Tuning a minibinder against holo-[acyl-carrier-protein] synthase

The surface this binder covers is a hydrophobic patch bordered by arginines, with acidic residues and a glycine-rich loop nearby. It belongs to holo-[acyl-carrier-protein] synthase from Actinomycetota.

Target sequence: MIVGIGTDLVVIDRFEEMLARRPGIAQRLLTERELELSVESQAARFSAKEALAKALGSPGGMRWLDCEVVKTDDGVPSFVASGTVRARIEELGIERIHLSISHDGDYATTMVVCEK

Starting binder, 74 residues in three helices: MTEEEIEDRMDEIVDALFDAREWLKNPDTPDPELRRRGKAALKALRDHVDYLKENGHEEKAKELIKMYILVLEI

Modelled complex:
């Protein structure tokens, strides 16, 4: 049973400008492993976290660093959740989370579906 | 406020703006918690911009305003 859906769209050049203006912001949004990626990949991962927050009902108080976007052995993006994010997932009884990421030009888009 | 305290407060405000981004972009959203967070974030933004201008940090005030615009545009 689907209990939440979230989507997000990020403008990669705007994300890059934000990071250039205040470099410390990246460390508040993305894990150290995520920061090793290209700016395009970093923007997509931030967008995925936004989509996840929406799928979880935008509860507030969720920490950005309690979520990390990783790729499985077959290259599929997925979330690793801890702390505040894991607590919300457990509160909602979510058993499965799906993530899809697409890039085109200066945009990345993401979609998250949460299932009981 | 020290320079470090000013910068930390700017980062806190940017975080709050991200947390409330959906309401800031769509104020007709019926979620009262998002509205409360958005209004609090905007008040914090205005107060710190005023503080920065009043205390000789006009360039930081401009930077904070640009960061707000970027939060909405990304």
């Amino acid at each position: 049973m689907i209990v939440g859906i979230g989507t997000d769209l990020v403008v990669i050049d705007r994300f890059e400008e934000m990071l250039a203006r205040r470099p410390g912001i990246a460390q508040r949004l993305l894990t150290e492993r995520e920061l090793e990626l290209s700016v395009e990949s970093q923007a997509a991962r931030f967008s995925a976290k936004e989509a996840l927050a929406k799928a979880l009902g935008s509860p507030g108080g969720m920490r950005w660093l309690d979520c990390e976007v990783v790729k499985t052995d077959d290259g599929v993006p997925s979330f690793v959740a801890s702390g505040t994010v894991r607590a919300r997932i457990e509160e909602l009884g979510i058993e499965r989370i799906h993530l899809s990421i697409s890039h085109d030009g200066d945009y990345a888009t993401t979609m998250v579906v949460c299932e009981k | 406020m020290t320079e470090e305290e000013i910068e930390d407060r700017m980062d806190e405000i940017v975080d709050a703006l991200f947390d409330a981004r959906e309401w800031l972009k769509n104020p007709d959203t019926p979620d009262p918690e998002l509205r409360r967070r958005g209004k609090a974030a905007l008040k914090a933004l205005r107060d710190h911009v005023d503080y920065l201008k009043e205390n000789g940090h006009e360039e930081k005030a401009k930077e904070l305003i640009k960061m707000y615009i970027l939060v909405l545009e990304i």

All structures and outcomes here are computational predictions, untested by experiment. Each candidate carries binder mutations and is compared with the parent sequence, the best design so far.

What does E7D+R37S+I74Q do? Binder Glu7 pairs with target Arg22, Arg37 touches target Gly60, and Ile74 nestles among target Arg14, Phe15, Met18 and Phe46.

Result: It is expected to reduce affinity, and no reliable binding arrangement emerges. Making Ile74 polar may spoil a hydrophobic anchor, though its effect is not isolated.

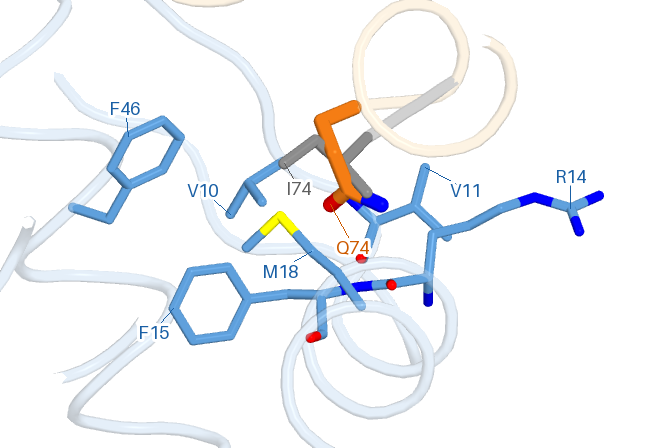
I74Q overlaid on the parent pose near target Arg14, Phe15, Met18 and Phe46, with the old side chain gray, the new orange and target residues blue. In every panel, a dashed line is a polar contact in that particular model; the discussion ignores those that don't recur across predictions.

How does E7D+L70A+E73D fare? It shortens side chains that meet target Arg22, Glu17 and Met18, and Arg14, respectively.

Result: The combination is predicted to diminish binding and leaves the binder's placement uncertain. The shorter residues may not reach their partners.

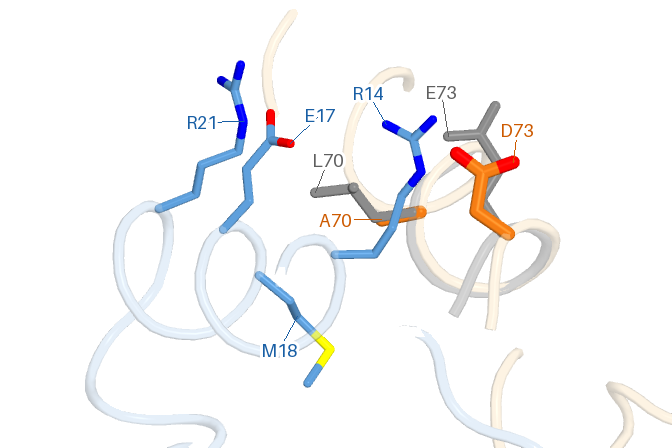
L70A+E73D overlaid on the parent pose beside target Arg14, Glu17 and Met18.

What about M67Q, where the binder's methionine lies against target Met18, Arg21 and Arg22?

Result: The mutation is predicted to be neutral and is not kept. Gln67 hydrogen-bonds to the target Arg21 backbone, but the binder shifts and its Glu7 and Met10 leave target Arg22, perhaps cancelling the gain.

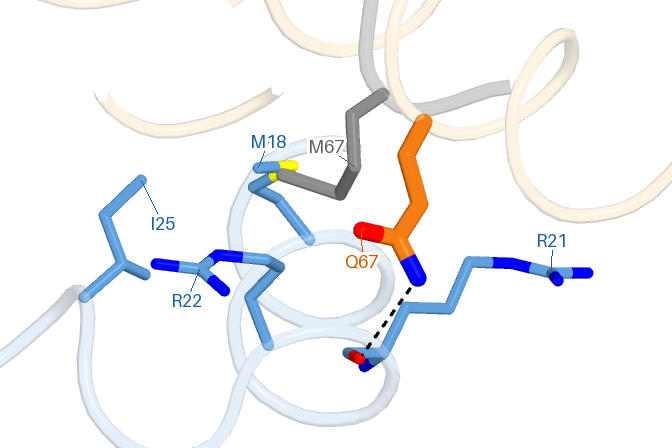
M67Q with target Met18, Arg21 and Arg22.

Does E22F matter? Binder Glu22 forms a salt bridge with target Lys54 but sits near the target's acidic Asp8 and Glu50.

Result: Predicted affinity is about unchanged, so the parent sequence stays. Phe22 rests on target Ser58, and losing both attraction and repulsion may be an even trade.

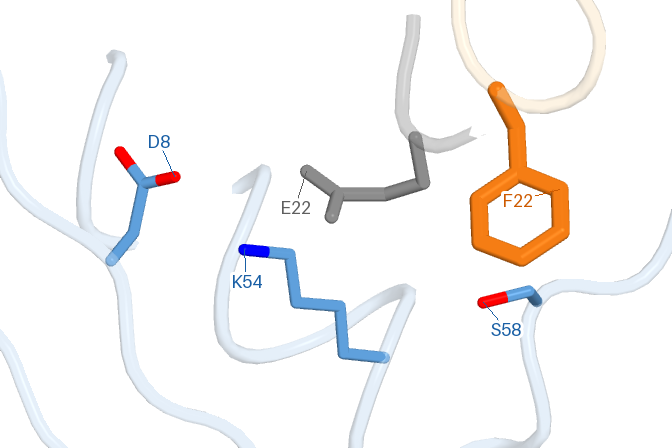
E22F with target Asp8, Lys54 and Ser58.

What happens with D31N, at a binder loop position lacking any consistent target contact?

Result: It is expected to enhance affinity and is carried forward. Asn31 hydrogen-bonds to the target Ser58 backbone, plausibly because its amide can donate a hydrogen bond where aspartate cannot.

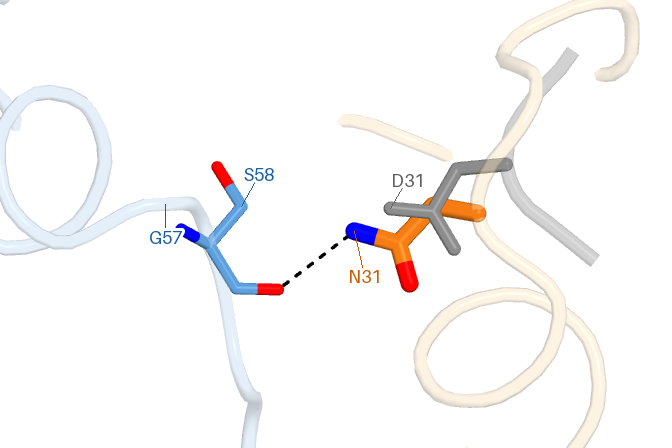
D31N with target Gly57 and Ser58.

What follows from E7N+D11G+E63Q? Binder Glu7 and Asp11 pair with target Arg22, and Glu63 with target Arg21.

Result: This is predicted to be strongly deleterious, with no dependable pose. Removing acids that face arginines is a likely cause, and glycine may also loosen the first helix.

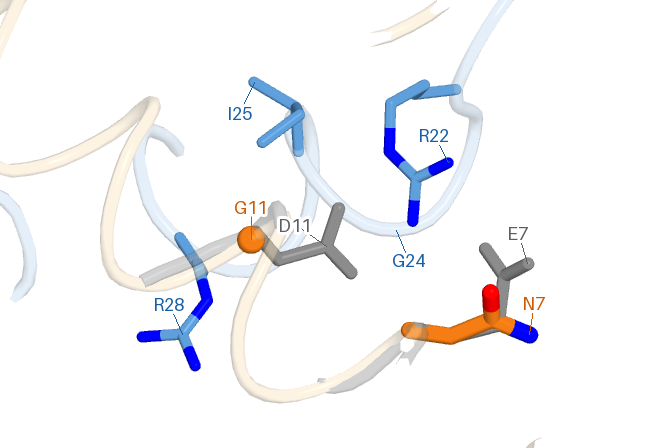
E7N+D11G overlaid on the parent pose near target Arg22, Ile25 and Arg28.

And D11F alone? Besides pairing with target Arg22, binder Asp11 touches target Ile25 and Arg28.

Result: Binding is predicted to diminish sharply, and the complex cannot be modelled confidently. The lost charge probably contributes.

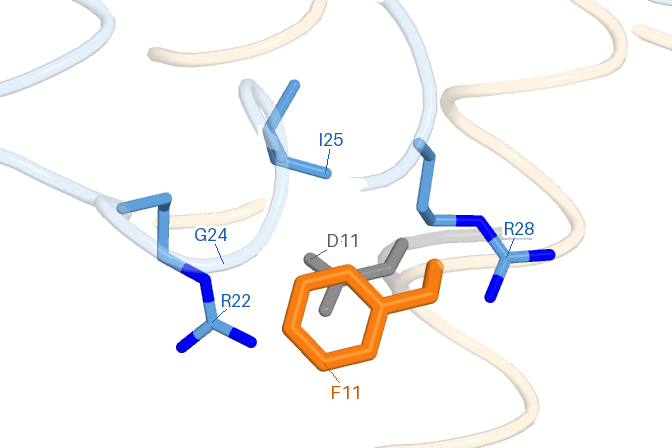
D11F with target Arg22, Ile25 and Arg28.

How about E12I+E63L? Binder Glu12 only grazes target Arg28, while Glu63 has its salt bridge to target Arg21.

Result: The pair is expected to reduce affinity greatly. Ile12 finds no lasting partner, and Leu63 still touches target Arg21 but cannot complement its charge, which may explain part of the loss.

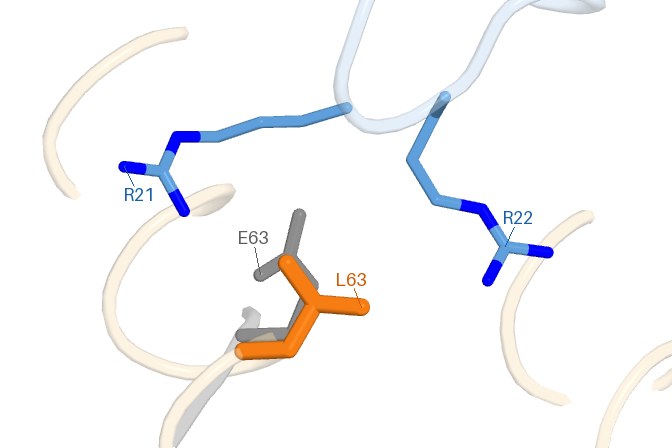
E63L with target Arg21 and Arg22.

What does D11W+D15M bring? Both binder aspartates touch target Arg28, and Asp11 also pairs with target Arg22.

Result: This candidate is predicted to boost binding and becomes the parent sequence. Trp11 spreads over target Arg22, Gly24, Ile25 and Arg28, while Met15 lies against target Arg28. Added nonpolar contact may help, but this comparison cannot apportion the credit.

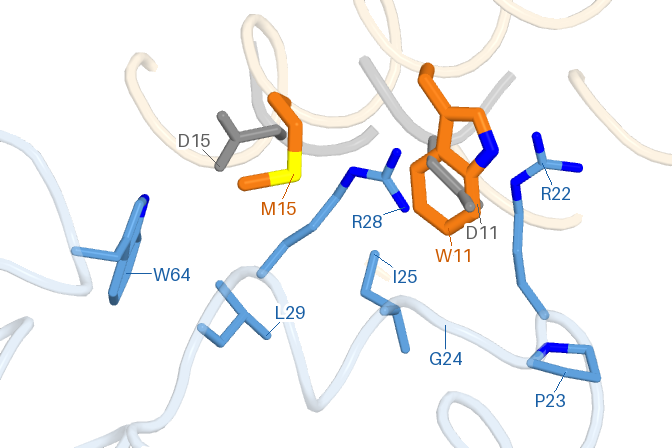
D11W+D15M with target Arg22, Ile25, Arg28 and Trp64.

Where does N31H+E63A lead? Binder Asn31 now hydrogen-bonds to the target Gly57 backbone, and Glu63 leans on target Arg21.

Result: It is predicted to be highly deleterious, without a trustworthy pose. Disturbing separate edges of the interface at once may be responsible.

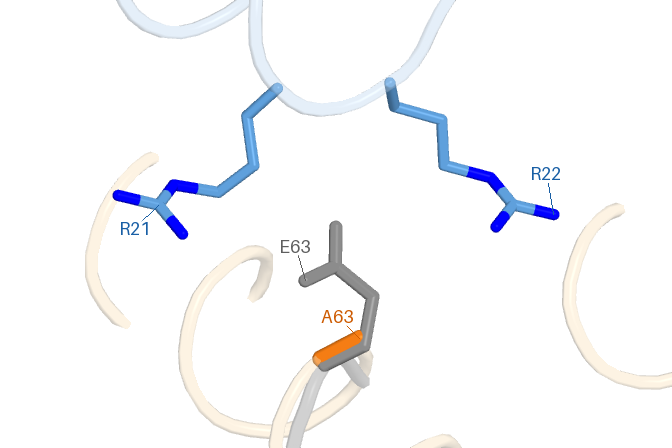
E63A overlaid on the parent pose beside target Arg21 and Arg22.

What of E73D by itself, shortening the binder glutamate that rests on target Arg14?

Result: The change is predicted to be neutral and is set aside. Asp73 holds target Arg14 through a backbone hydrogen bond, suggesting that side-chain length matters little here.

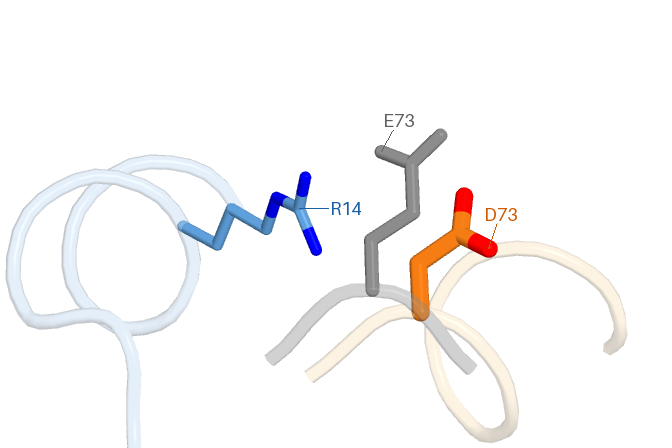
E73D with target Arg14.

How does V14A+L70R compare? Binder Val14 brushes target Ile25, and Leu70 sits against target Glu17, Met18 and Arg21.

Result: These mutations are expected to reduce affinity severely, and the binder has no convincing placement. Arg70 would bring positive charge to a nonpolar contact flanked by target arginines, a plausible cause.

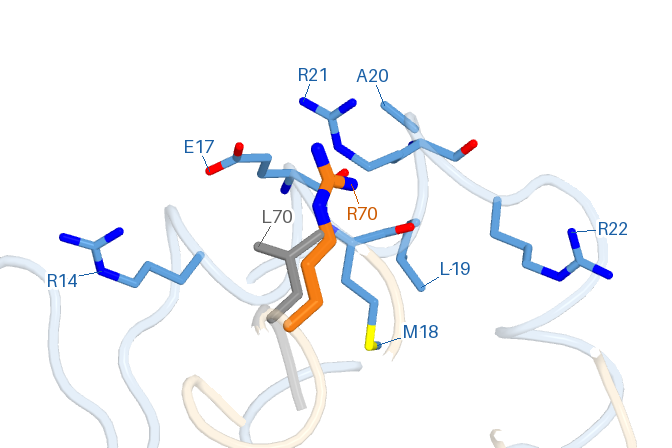
L70R overlaid on the parent pose near target Arg14, Glu17, Met18 and Arg21.

What if W11D restores the aspartate, removing the indole that covers target Arg22, Gly24, Ile25 and Arg28?

Result: The reversal is predicted to boost binding greatly and is kept. Asp11 regains its salt bridge with target Arg22, while binder Met10 and Val14 return to target Arg22 and Ile25. The earlier gain therefore appears to come from Met15, despite the tryptophan.

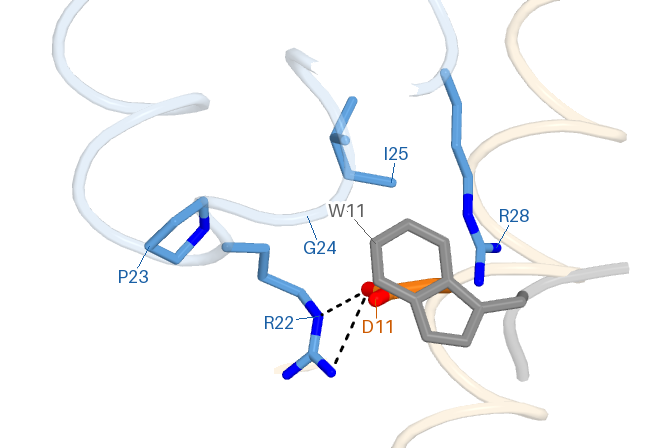
W11D with target Arg22, Ile25 and Arg28.

What comes of V14M+L34S+E63Y? Binder Val14 contacts target Ile25, Leu34 skims target Ser58 and Gly60, and Glu63 pairs with target Arg21.

Result: The set is predicted to be deleterious. Met14 and Tyr63 settle on target Arg22, and Tyr63 hydrogen-bonds to the target Arg21 backbone, perhaps a poor substitute for the salt bridge.

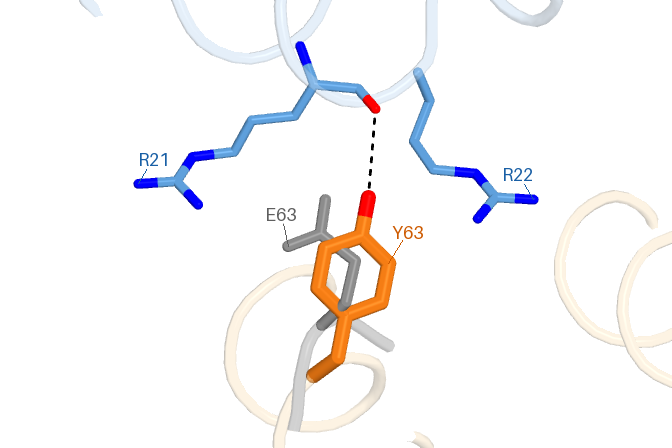
E63Y with target Arg21 and Arg22.

Does K66E+E73M change things? Binder Lys66 lies beside the similarly charged target Arg21, and Glu73 meets target Arg14.

Result: Affinity is expected to stay about level, and neither mutation is kept. Glu66 forms a salt bridge with target Arg21, and Met73 preserves the contacts with target Arg14. The contacts do not explain why the new bridge brings no gain.

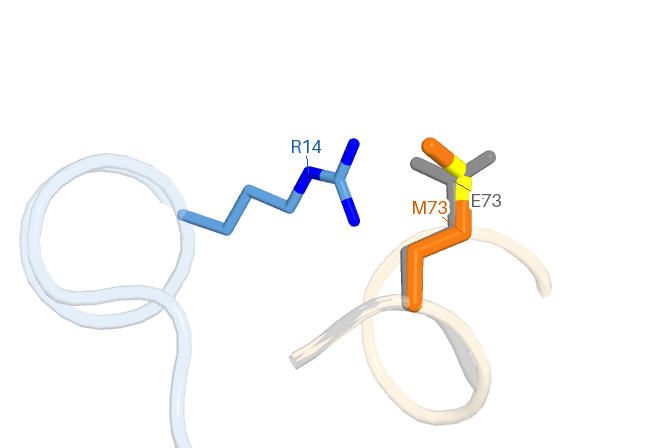
E73M with target Arg14.

What is the effect of M15Y+M67F? Binder Met15 now reaches target Ile25, Arg28, Leu29 and Trp64, while Met67 covers target Met18, Arg21 and Arg22.

Result: Together they are predicted to diminish binding markedly. Tyr15 misses target Ile25 and Leu29. Phe67 keeps its neighbours, but binder Glu63 loses its salt bridge. Rigid rings may fit less well than flexible methionine at either site.

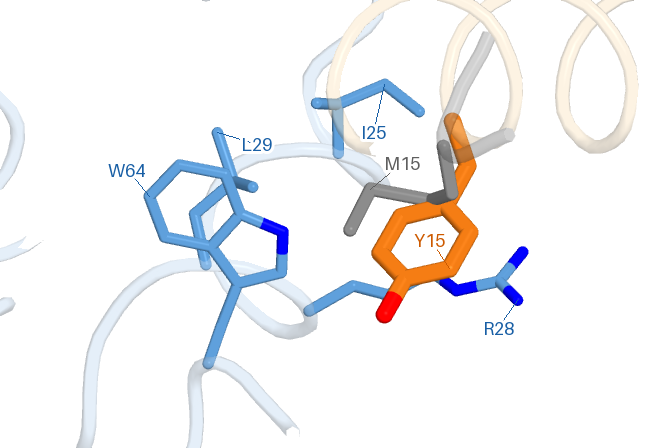
M15Y with target Ile25, Arg28, Leu29 and Trp64.

How does F18I+E33S+K66D turn out? Binder Phe18 sits on target Met18, Leu29 and Phe46, Glu33 hardly reaches target Pro59 and Gly60, and Lys66 faces target Arg21.

Result: The trio is predicted to be beneficial and joins the parent sequence. Ile18 keeps those hydrophobic partners and adds target Trp64, Ser33 hydrogen-bonds to the target Pro59 backbone, and Asp66 forms a salt bridge with target Arg21. Any of these could contribute.

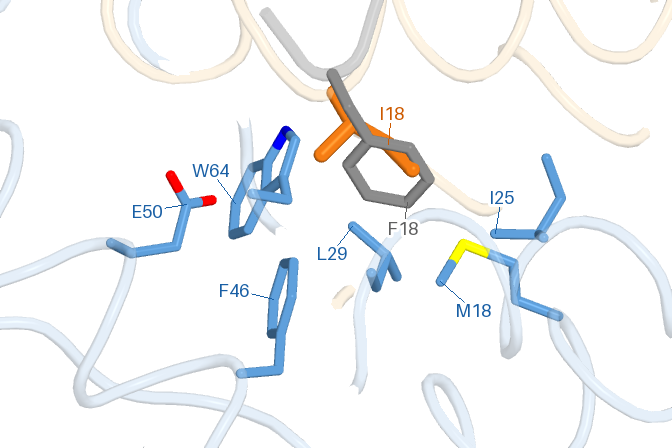
F18I with target Met18, Leu29, Phe46 and Trp64.

What about R21K+E73L? Binder Arg21 bridges target Asp8 and Glu50, and Glu73 pairs with target Arg14.

Result: The pair is predicted to be neutral and is not adopted. Lys21 retains only target Glu50, while Leu73 stays against target Arg14. A new salt bridge from binder Glu22 to target Lys54 may compensate.

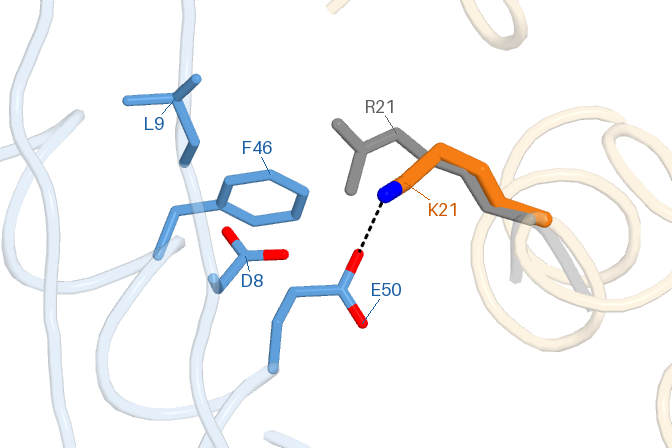
R21K with target Asp8, Phe46 and Glu50.

The best design carries D15M+F18I+D31N+E33S+K66D. Its interface is modelled confidently, and the mutations are expected to enhance affinity greatly over the start.

Final sequence: MTEEEIEDRMDEIVMALIDAREWLKNPDTPNPSLRRRGKAALKALRDHVDYLKENGHEEKAKELIDMYILVLEI

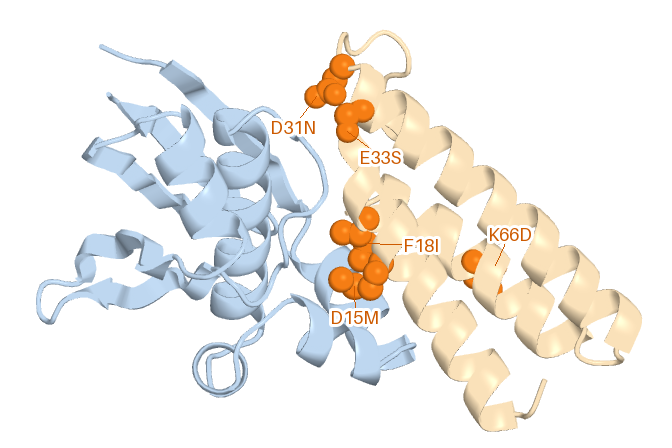
The final complex, with the target pale blue, the binder pale orange and side chains that differ from the start as orange spheres.

The predictions favor a binder with an aliphatic centre: Met15 and Ile18 over target Leu29 and Trp64, and Met67, Leu70 and Ile74 around target Met18. At the rim they favor acids, with Glu7 and especially Asp11 facing target Arg22, and Glu63 and Asp66 facing target Arg21. Small, neutral polar residues, Asn31 and possibly Ser33, suit the backbone of the target loop. A basic residue at binder position 21 complements target Glu50, while binder position 73 tolerates variety.

They argue against aromatics at binder position 11. Less certainly, since these mutations come in combinations, they also disfavor removing the charge at 63, placing rings at both 15 and 67, shrinking or charging Leu70, and making Ile74 polar.